Scientist: How does a nanobody grip a mostly helical surface crowded with lysines and other polar side chains? That is the problem at this site on a chorismate mutase domain-containing protein from Candidatus Altarchaeales.

The target sequence is: MNENDLSEYRKTIDKIDAKIGKLVKERIEIVKDVGKLKANLDISVKDKKRINKVYKNFAENSGLNLDDAEKIYSALIKYCINTEKEIKNKGKIQNL

The starting nanobody is: QVQLQESGGGLVQPGGSLRLSCAASGFTVKDYWMYWVRQAPEKGLEWVSTITVIDDNTYYKDSVKGRFTVSRDNAKNTLYLQMNSLKPEDAAQYYCAKEDDDDDDDDDLNVENLYRGQGTQVTVSS

Computed backbone of the complex, before any changes:
């Protein structure tokens, strides 16, 4: 294995990371719409049952055990929860 | 241990300015929605300002917009409230508050249940 092999692996990883980035963007956009819906229906942003199911689905699809899946995916989930909270609560904050 | 320590209150004339500080320990201020709330004698807690996590967006009660500025210094783990053009109705005990870890507080922005420090007194008199 030589330096050209390492470079080719890194190019492949870069392509994978570009796809991951696009999927993260798509997820965040959908979460904004979820935040608007939760605001209209006056329901809580944080749903522990749903969050646990999300981690289980990610673990299953990635092949990671649940603990590792949560460690990896929790940063994105926390970001998305905060995005929902900000979208849902923007009107309430402005009317205080 | 989560702790919040407010400071910077005092006596000021109408039109004056004060800068409140809230030193936090036991958690990272930038990771949570943080609030300033206040309580005048014989009144309930009143929401004043919020700074959020995404892009540090800030929100203010209408009566303080343009006069108060919330900010934080992540290196010092400290929340601030710059209060300008103070009015007699701004006199109150001021508290900083942290969002609830288990409750996202998204249903009604009920500040009564938020963890808060001991507060710092702001008095405005001519």
């Amino acid at each position: 294995m030589n330096e050209n092999d390492l470079s080719e692996y890194r190019k492949t990883i870069d392509k994978i990371d570009a796809k991951i980035g696009k999927l993260v963007k798509e997820r965040i956009e959908i979460v904004k719409d979820v935040g608007k819906l939760k605001a209209n229906l006056d329901i809580s942003v944080k749903d522990k049952k749903r969050i646990n199911k999300v981690y289980k689905n990610f673990a299953e699809n990635s092949g990671l055990n649940l603990d590792d899946a949560e460690k990896i995916y929790s940063a994105l989930i926390k970001y998305c929860i905060n995005t929902e909270k900000e979208i849902k609560n923007k009107g309430k904050i402005q009317n205080l | 241990q989560v702790q919040l320590q407010e400071s910077g209150g005092g006596l000021v004339q109408p039109g004056g300015s004060l800068r409140l500080s809230c030193a936090a320990s036991g958690f990272t201020v930038k990771d949570y929605w943080m609030y300033w709330v206040r309580q005048a004698p014989e009144k309930g807690l009143e929401w004043v300002s919020t700074i959020t996590v995404i892009d540090d967006n800030t929100y203010y009660k209408d009566s303080v917009k343009g006069r108060f500025t919330v900010s934080r210094d992540n290196a010092k783990n400290t929340l601030y409230l710059q209060m300008n053009s103070l009015k007699p109705e701004d006199a109150a005990q001021y508290y900083c508050a942290k969002e609830d870890d288990d409750d996202d507080d998204d249903d009604d922005l009920n500040v009564e249940n938020l963890y808060r420090g001991q507060g710092t007194q702001v008095t405005v008199s001519s």

Colleague: Every structure and binding outcome here is a computational estimate, and none has been measured. Numbering is sequential along each chain, without an antibody scheme.

Scientist: The starting nanobody has no reliable placement on the target, so its contacts are unknown. What happens with T52P and N57F in its CDR2 and D101E in CDR3?

Colleague: Computed binding goes down, and the starting design stays. The placement is still uncertain, so no contacts explain the drop.

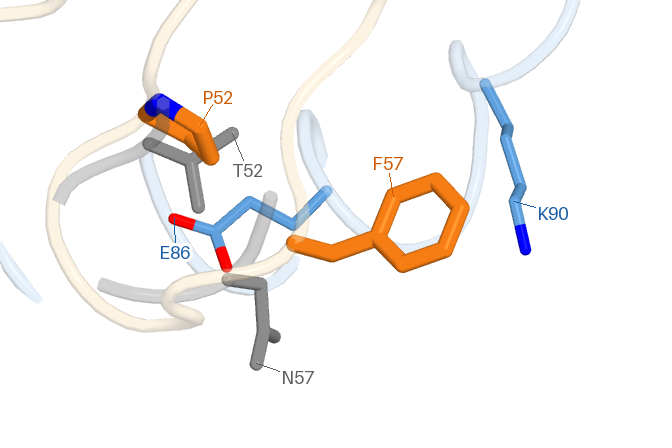
T52P and N57F near target E86 and K90, with old side chains gray, new ones orange and target residues blue. Dashes in these pictures mark polar contacts in a single prediction; the description keeps to bonds found in a majority of the models.

Scientist: And N57R in CDR2, with D104E and L109F in CDR3?

Colleague: That variant also underperforms the start in silico and is dropped, again without an interface to interpret.

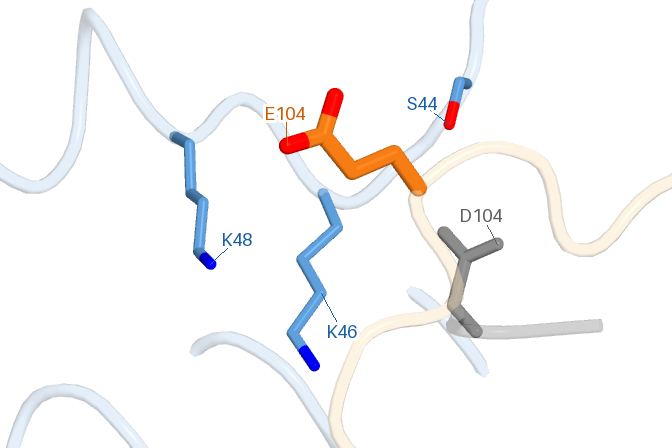
D104E near target S44, K46 and K48, with the old binder laid onto the new pose.

Scientist: What about W33F in CDR1, I54N in CDR2 and D101E?

Colleague: Computed binding goes up, making this the best design so far. A defined complex appears: binder F33 rests against target N82, K85 and E86, while binder N54 hydrogen-bonds to target T83 and the backbone of Y79. Binder E101 only grazes target K46. A smaller ring and a polar amide plausibly suit this helix, but the credit can't be divided.

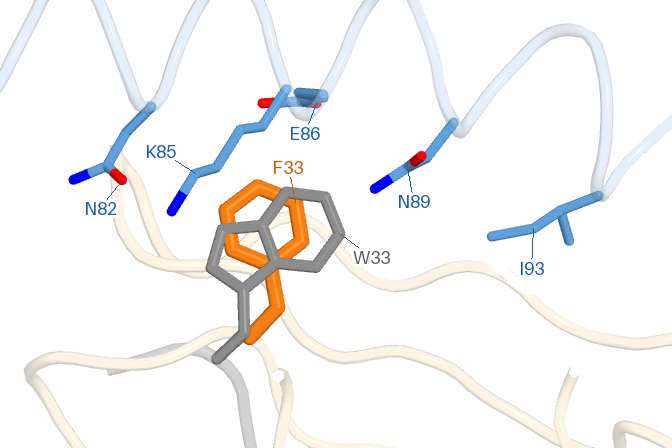
W33F with target N82, K85, E86, N89 and I93.

Scientist: In that design, CDR3's L109 lies against target I93. What does L109R do?

Colleague: It is computed to be favorable and is kept. The arginine only brushes target N89, I93 and Q94, so the contacts don't account for the gain.

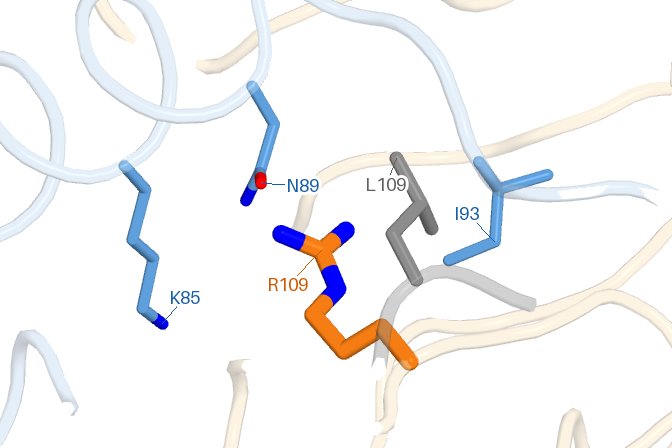
L109R with target K85, N89 and I93.

Scientist: Take T50W, N110V and V111Q. CDR2's T50 hydrogen-bonds to the backbone of target G91. In CDR3, N110 touches target L96, and V111 touches target I93 and pairs backbones with Q94.

Colleague: By the model, this variant is less likely to bind, so it is set aside. The binder shifts, with W50 against target E86, N89, K90 and I93, while V110 and Q111 find no lasting partners. The bulky indole may displace the binder, though the other changes could also be responsible.

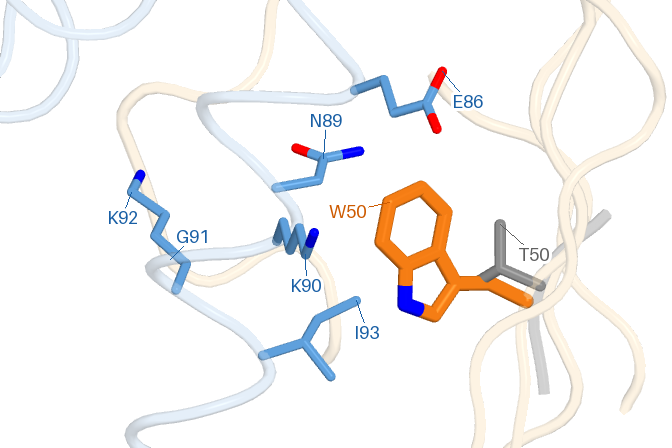
T50W with target E86 and N89 through I93.

Scientist: Neither D31 in CDR1 nor D108 in CDR3 touches the target consistently. How do D31N and D108V fare?

Colleague: The pair underperforms in silico and isn't kept. There is no longer a dependable pose, and the old contacts don't say why.

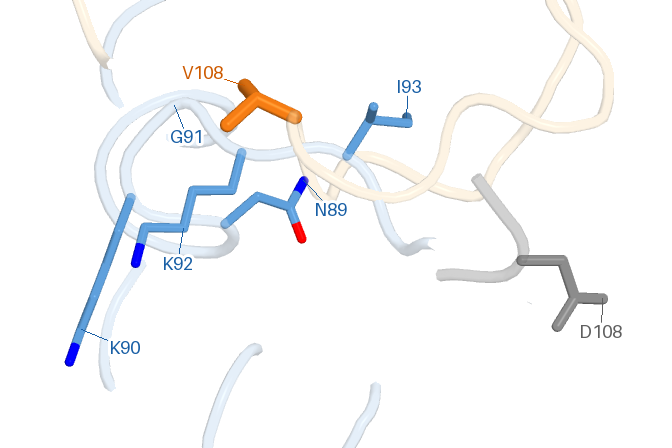
D108V near target N89 through I93, with the variant laid onto the earlier design's pose.

Scientist: Suppose D108V comes with V53P, where CDR2's valine touches target N82?

Colleague: Computed binding rises, and this becomes the best design so far. Binder P53 meets target N82 and E86, and binder V108 lies against target N89, hydrogen-bonding to it through its own backbone. The pose moves: framework W47 lets go, while CDR1's D31 and Y32 reach target N82 and K78, respectively. Proline may steady CDR2 in a helpful shape, but its effect isn't isolated.

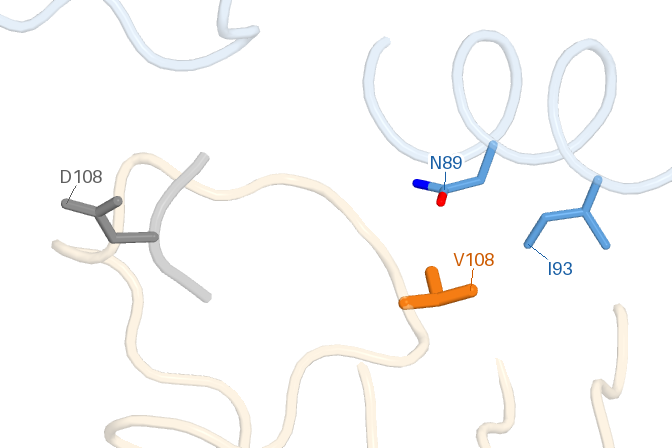
D108V near target N89 and I93, with the old binder laid onto the new pose.

Scientist: What if V108A trims that valine against target N89?

Colleague: The change is computed to be unfavorable, so valine stays. Alanine only skims target N89 and K92 through Q94, and the binder shifts, losing the new CDR1 contacts. Valine's branched bulk probably helps seat the loop for its backbone hydrogen bond.

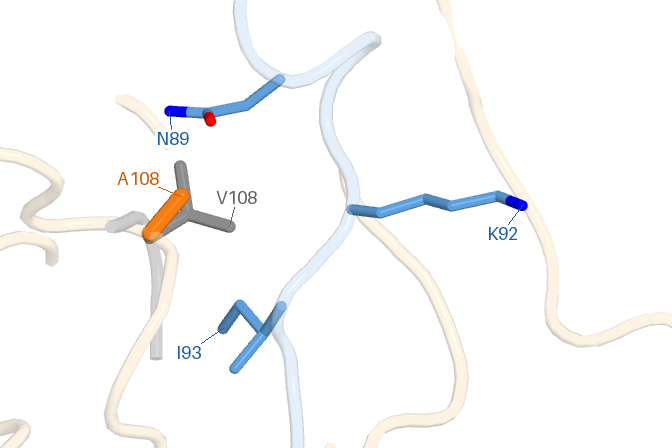
V108A with target N89, K92 and I93.

Scientist: Consider Y32Q, F33E and E99W. Binder Y32 leans on target K78, F33 covers target N82, K85 and E86, and CDR3's E99 forms salt bridges with target K78 and K85.

Colleague: Computed binding falls sharply, no clear placement survives, and the variant is discarded. Removing both CDR1 rings, giving up the salt bridges and putting an acid beside target E86 could each contribute.

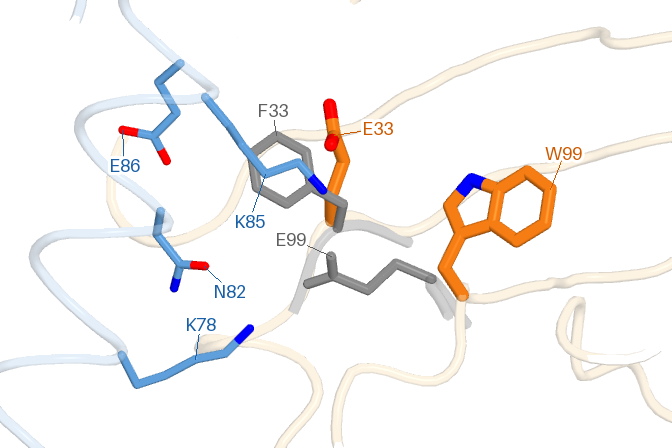
E99W and F33E near target K78, N82, K85 and E86, with the variant laid onto the earlier design's pose.

Scientist: How about E101W, V108T and R109W in CDR3? E101 has a salt bridge to target K78 and a backbone hydrogen bond to K46, V108 sits on target N89, and R109 grazes target I93 and L96.

Colleague: They underperform in silico and are left behind. Binder W101 meets target K78 and I81, and W109 meets target K92, but T108 disengages and the shifted pose loses CDR1 contacts. The added aromatic surface apparently doesn't repay those losses and the missing salt bridge.

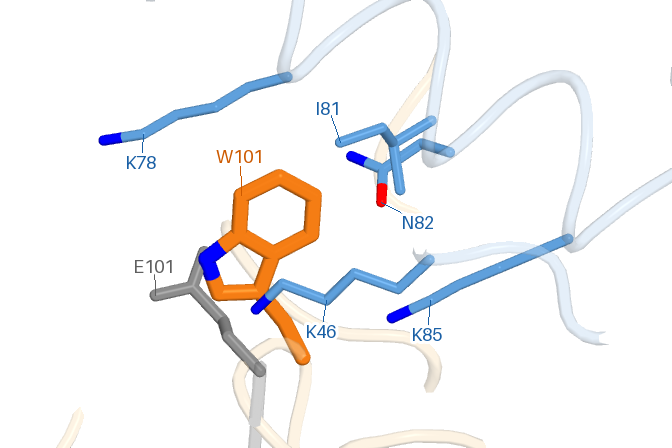
E101W with target K46, K78, I81, N82 and K85.

Scientist: And T52L with N54I? Binder T52 touches target E86, while N54 makes hydrogen bonds with target Y79, T83 and E86.

Colleague: The model makes this variant far less likely to bind, and it is rejected. It has no trustworthy pose, perhaps because nonpolar side chains can't satisfy the polar groups on this helix.

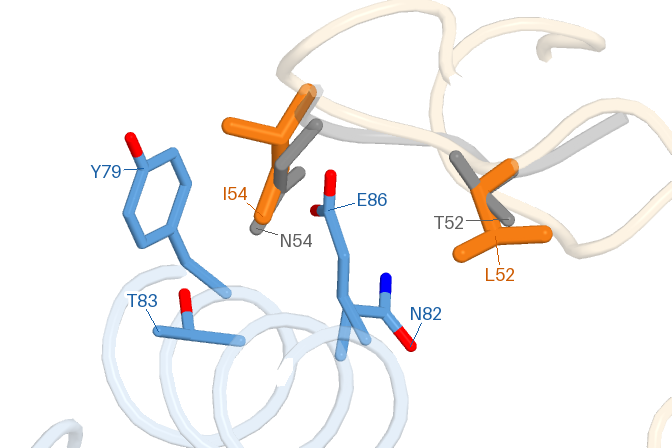
N54I and T52L with target Y79, N82, T83 and E86.

Scientist: Binder D31 now hydrogen-bonds through its backbone to target N82. What does D31N do alone?

Colleague: It outperforms the best design so far in silico and is carried forward. The backbone bond is unchanged, so the contacts offer no explanation. The same change belongs to an unfavorable pair before P53 is present, which suggests context matters.

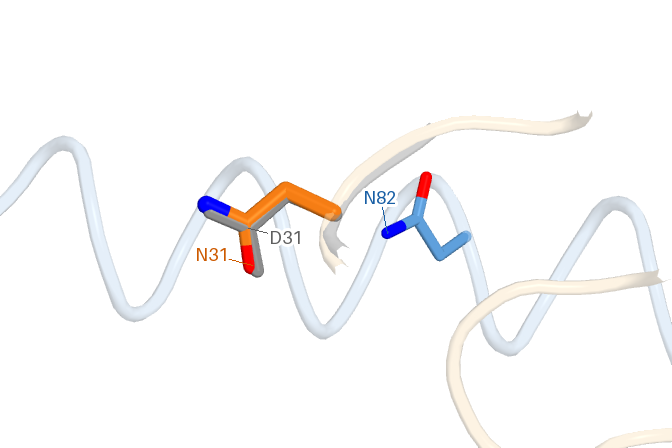
D31N with target N82.

Scientist: CDR2's N57 is just within reach of target K90. What about N57D?

Colleague: Computed binding holds about level, so asparagine remains. The aspartate forms a salt bridge with target K90, but the cost of taking water from both charges may cancel the benefit.

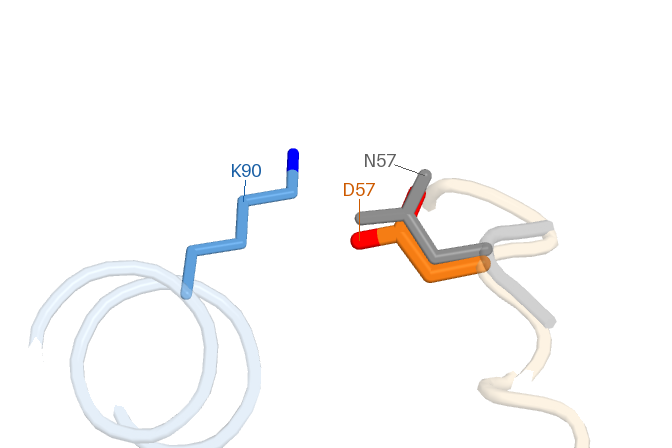
N57D with target K90.

Scientist: And D105S, at a CDR3 position with no regular target partner?

Colleague: It is roughly neutral in silico and isn't adopted. Serine merely brushes target K85, so this position seems to contribute little.

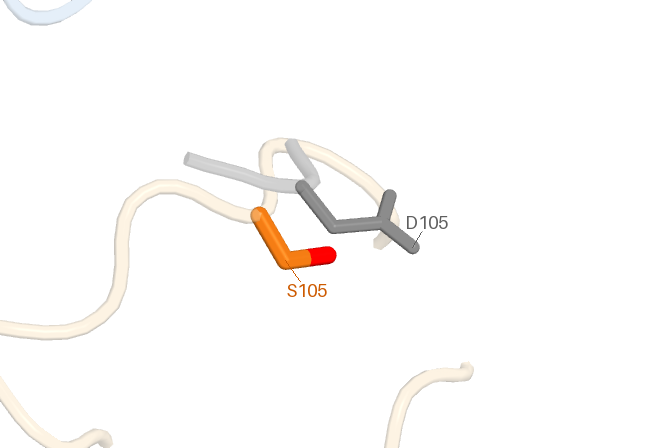
D105S, with no target residue close enough to be drawn.

Scientist: What about F33E with N54I? That replaces the ring over target N82, K85 and E86 and the amide at target Y79 and T83.

Colleague: The combination is computed to be strongly unfavorable, and neither change is kept. The binder can't be placed reliably. Repulsion from target E86 may compound the loss of packing and hydrogen bonds.

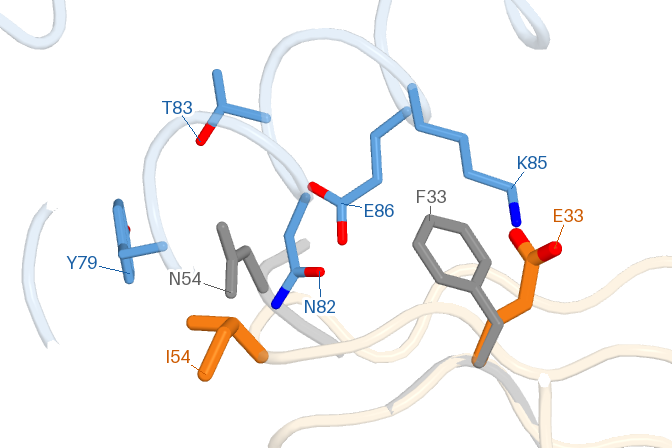
N54I and F33E near target Y79, N82, T83, K85 and E86, with the variant laid onto the earlier design's pose.

Scientist: Then N54M with R109V? Binder N54 has those same hydrogen bonds, and R109 now rests on target I93, near the like charge of K92.

Colleague: Computed binding drops steeply, so the best design so far stands. No convincing pose remains. Methionine can't reproduce the amide's hydrogen bonds, which may matter, but R109V could share the blame.

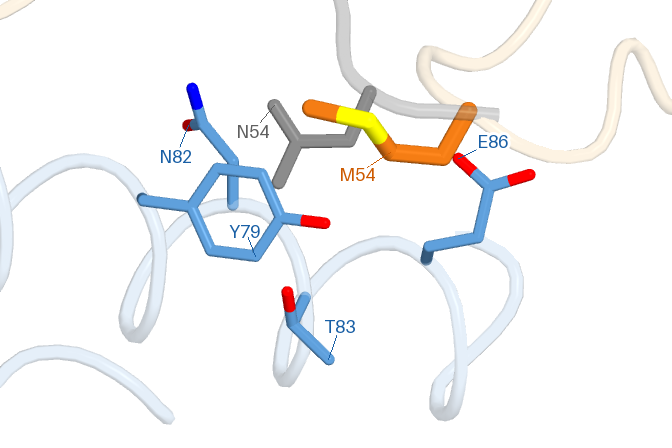
N54M with target Y79, N82, T83 and E86.

Scientist: What does N54I do by itself, replacing the residue bonded to target Y79, T83 and E86?

Colleague: It underperforms in silico, and asparagine stays. Isoleucine fits against target Y79, N82 and E86 and keeps the backbone bond to E86, but the hydrogen bonds to Y79 and T83 vanish, which likely explains the decline. Since the complex survives, T52L and F33E probably add damage of their own when paired with N54I.

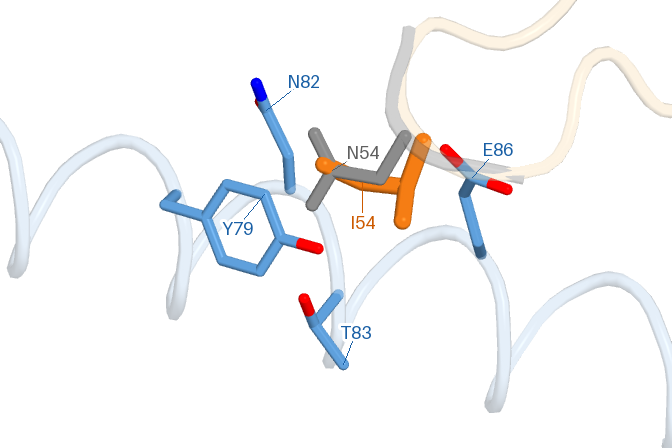
N54I with target Y79, N82, T83 and E86.

Scientist: Which design comes out best overall?

Colleague: The one carrying D31N, W33F, V53P, I54N, D101E, D108V and L109R. By the model it is far more likely to bind than the start, though its interface is predicted with only moderate confidence.

Its sequence is: QVQLQESGGGLVQPGGSLRLSCAASGFTVKNYFMYWVRQAPEKGLEWVSTITPNDDNTYYKDSVKGRFTVSRDNAKNTLYLQMNSLKPEDAAQYYCAKEDEDDDDDDVRNVENLYRGQGTQVTVSS

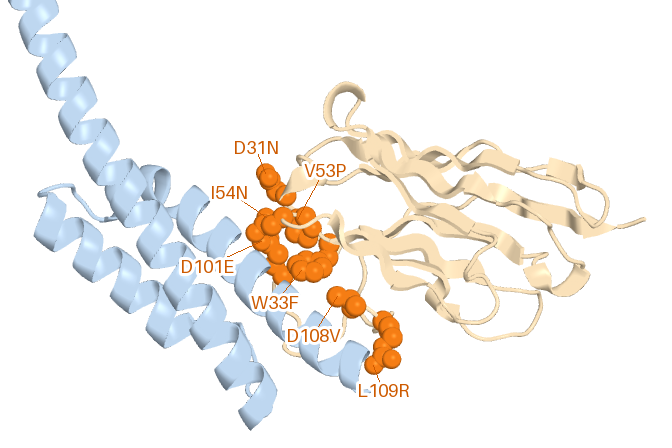
The whole final complex, with the target pale blue, the binder pale orange and side chains that differ from the start as orange spheres.

Scientist: So what does this target want from a binder?

Colleague: The predictions favor a close fit to the target helix from K78 to N89. The clearest preferences, each backed by a single change, are asparagine at binder position 54 for hydrogen bonds to target Y79 and T83, and valine over alanine at 108 against target N89. Binder N31 and R109 are also individually favored, for unclear reasons.

Grouped changes suggest keeping the binder's aromatic Y32 and F33, its compact T52 and P53 beside target E86, and its acidic E99 and E101 at target K78, with E99 also reaching K85. Binder D106 and D107 pair with target K88 and K92, respectively, though no variant probes them.

The predictions disfavor a nonpolar residue at binder position 54, combinations with an acid at 33, and the combinations adding tryptophan at 50, 99, 101 or 109. Even among so many lysines, an extra salt bridge, like the one to target K90, need not raise computed binding.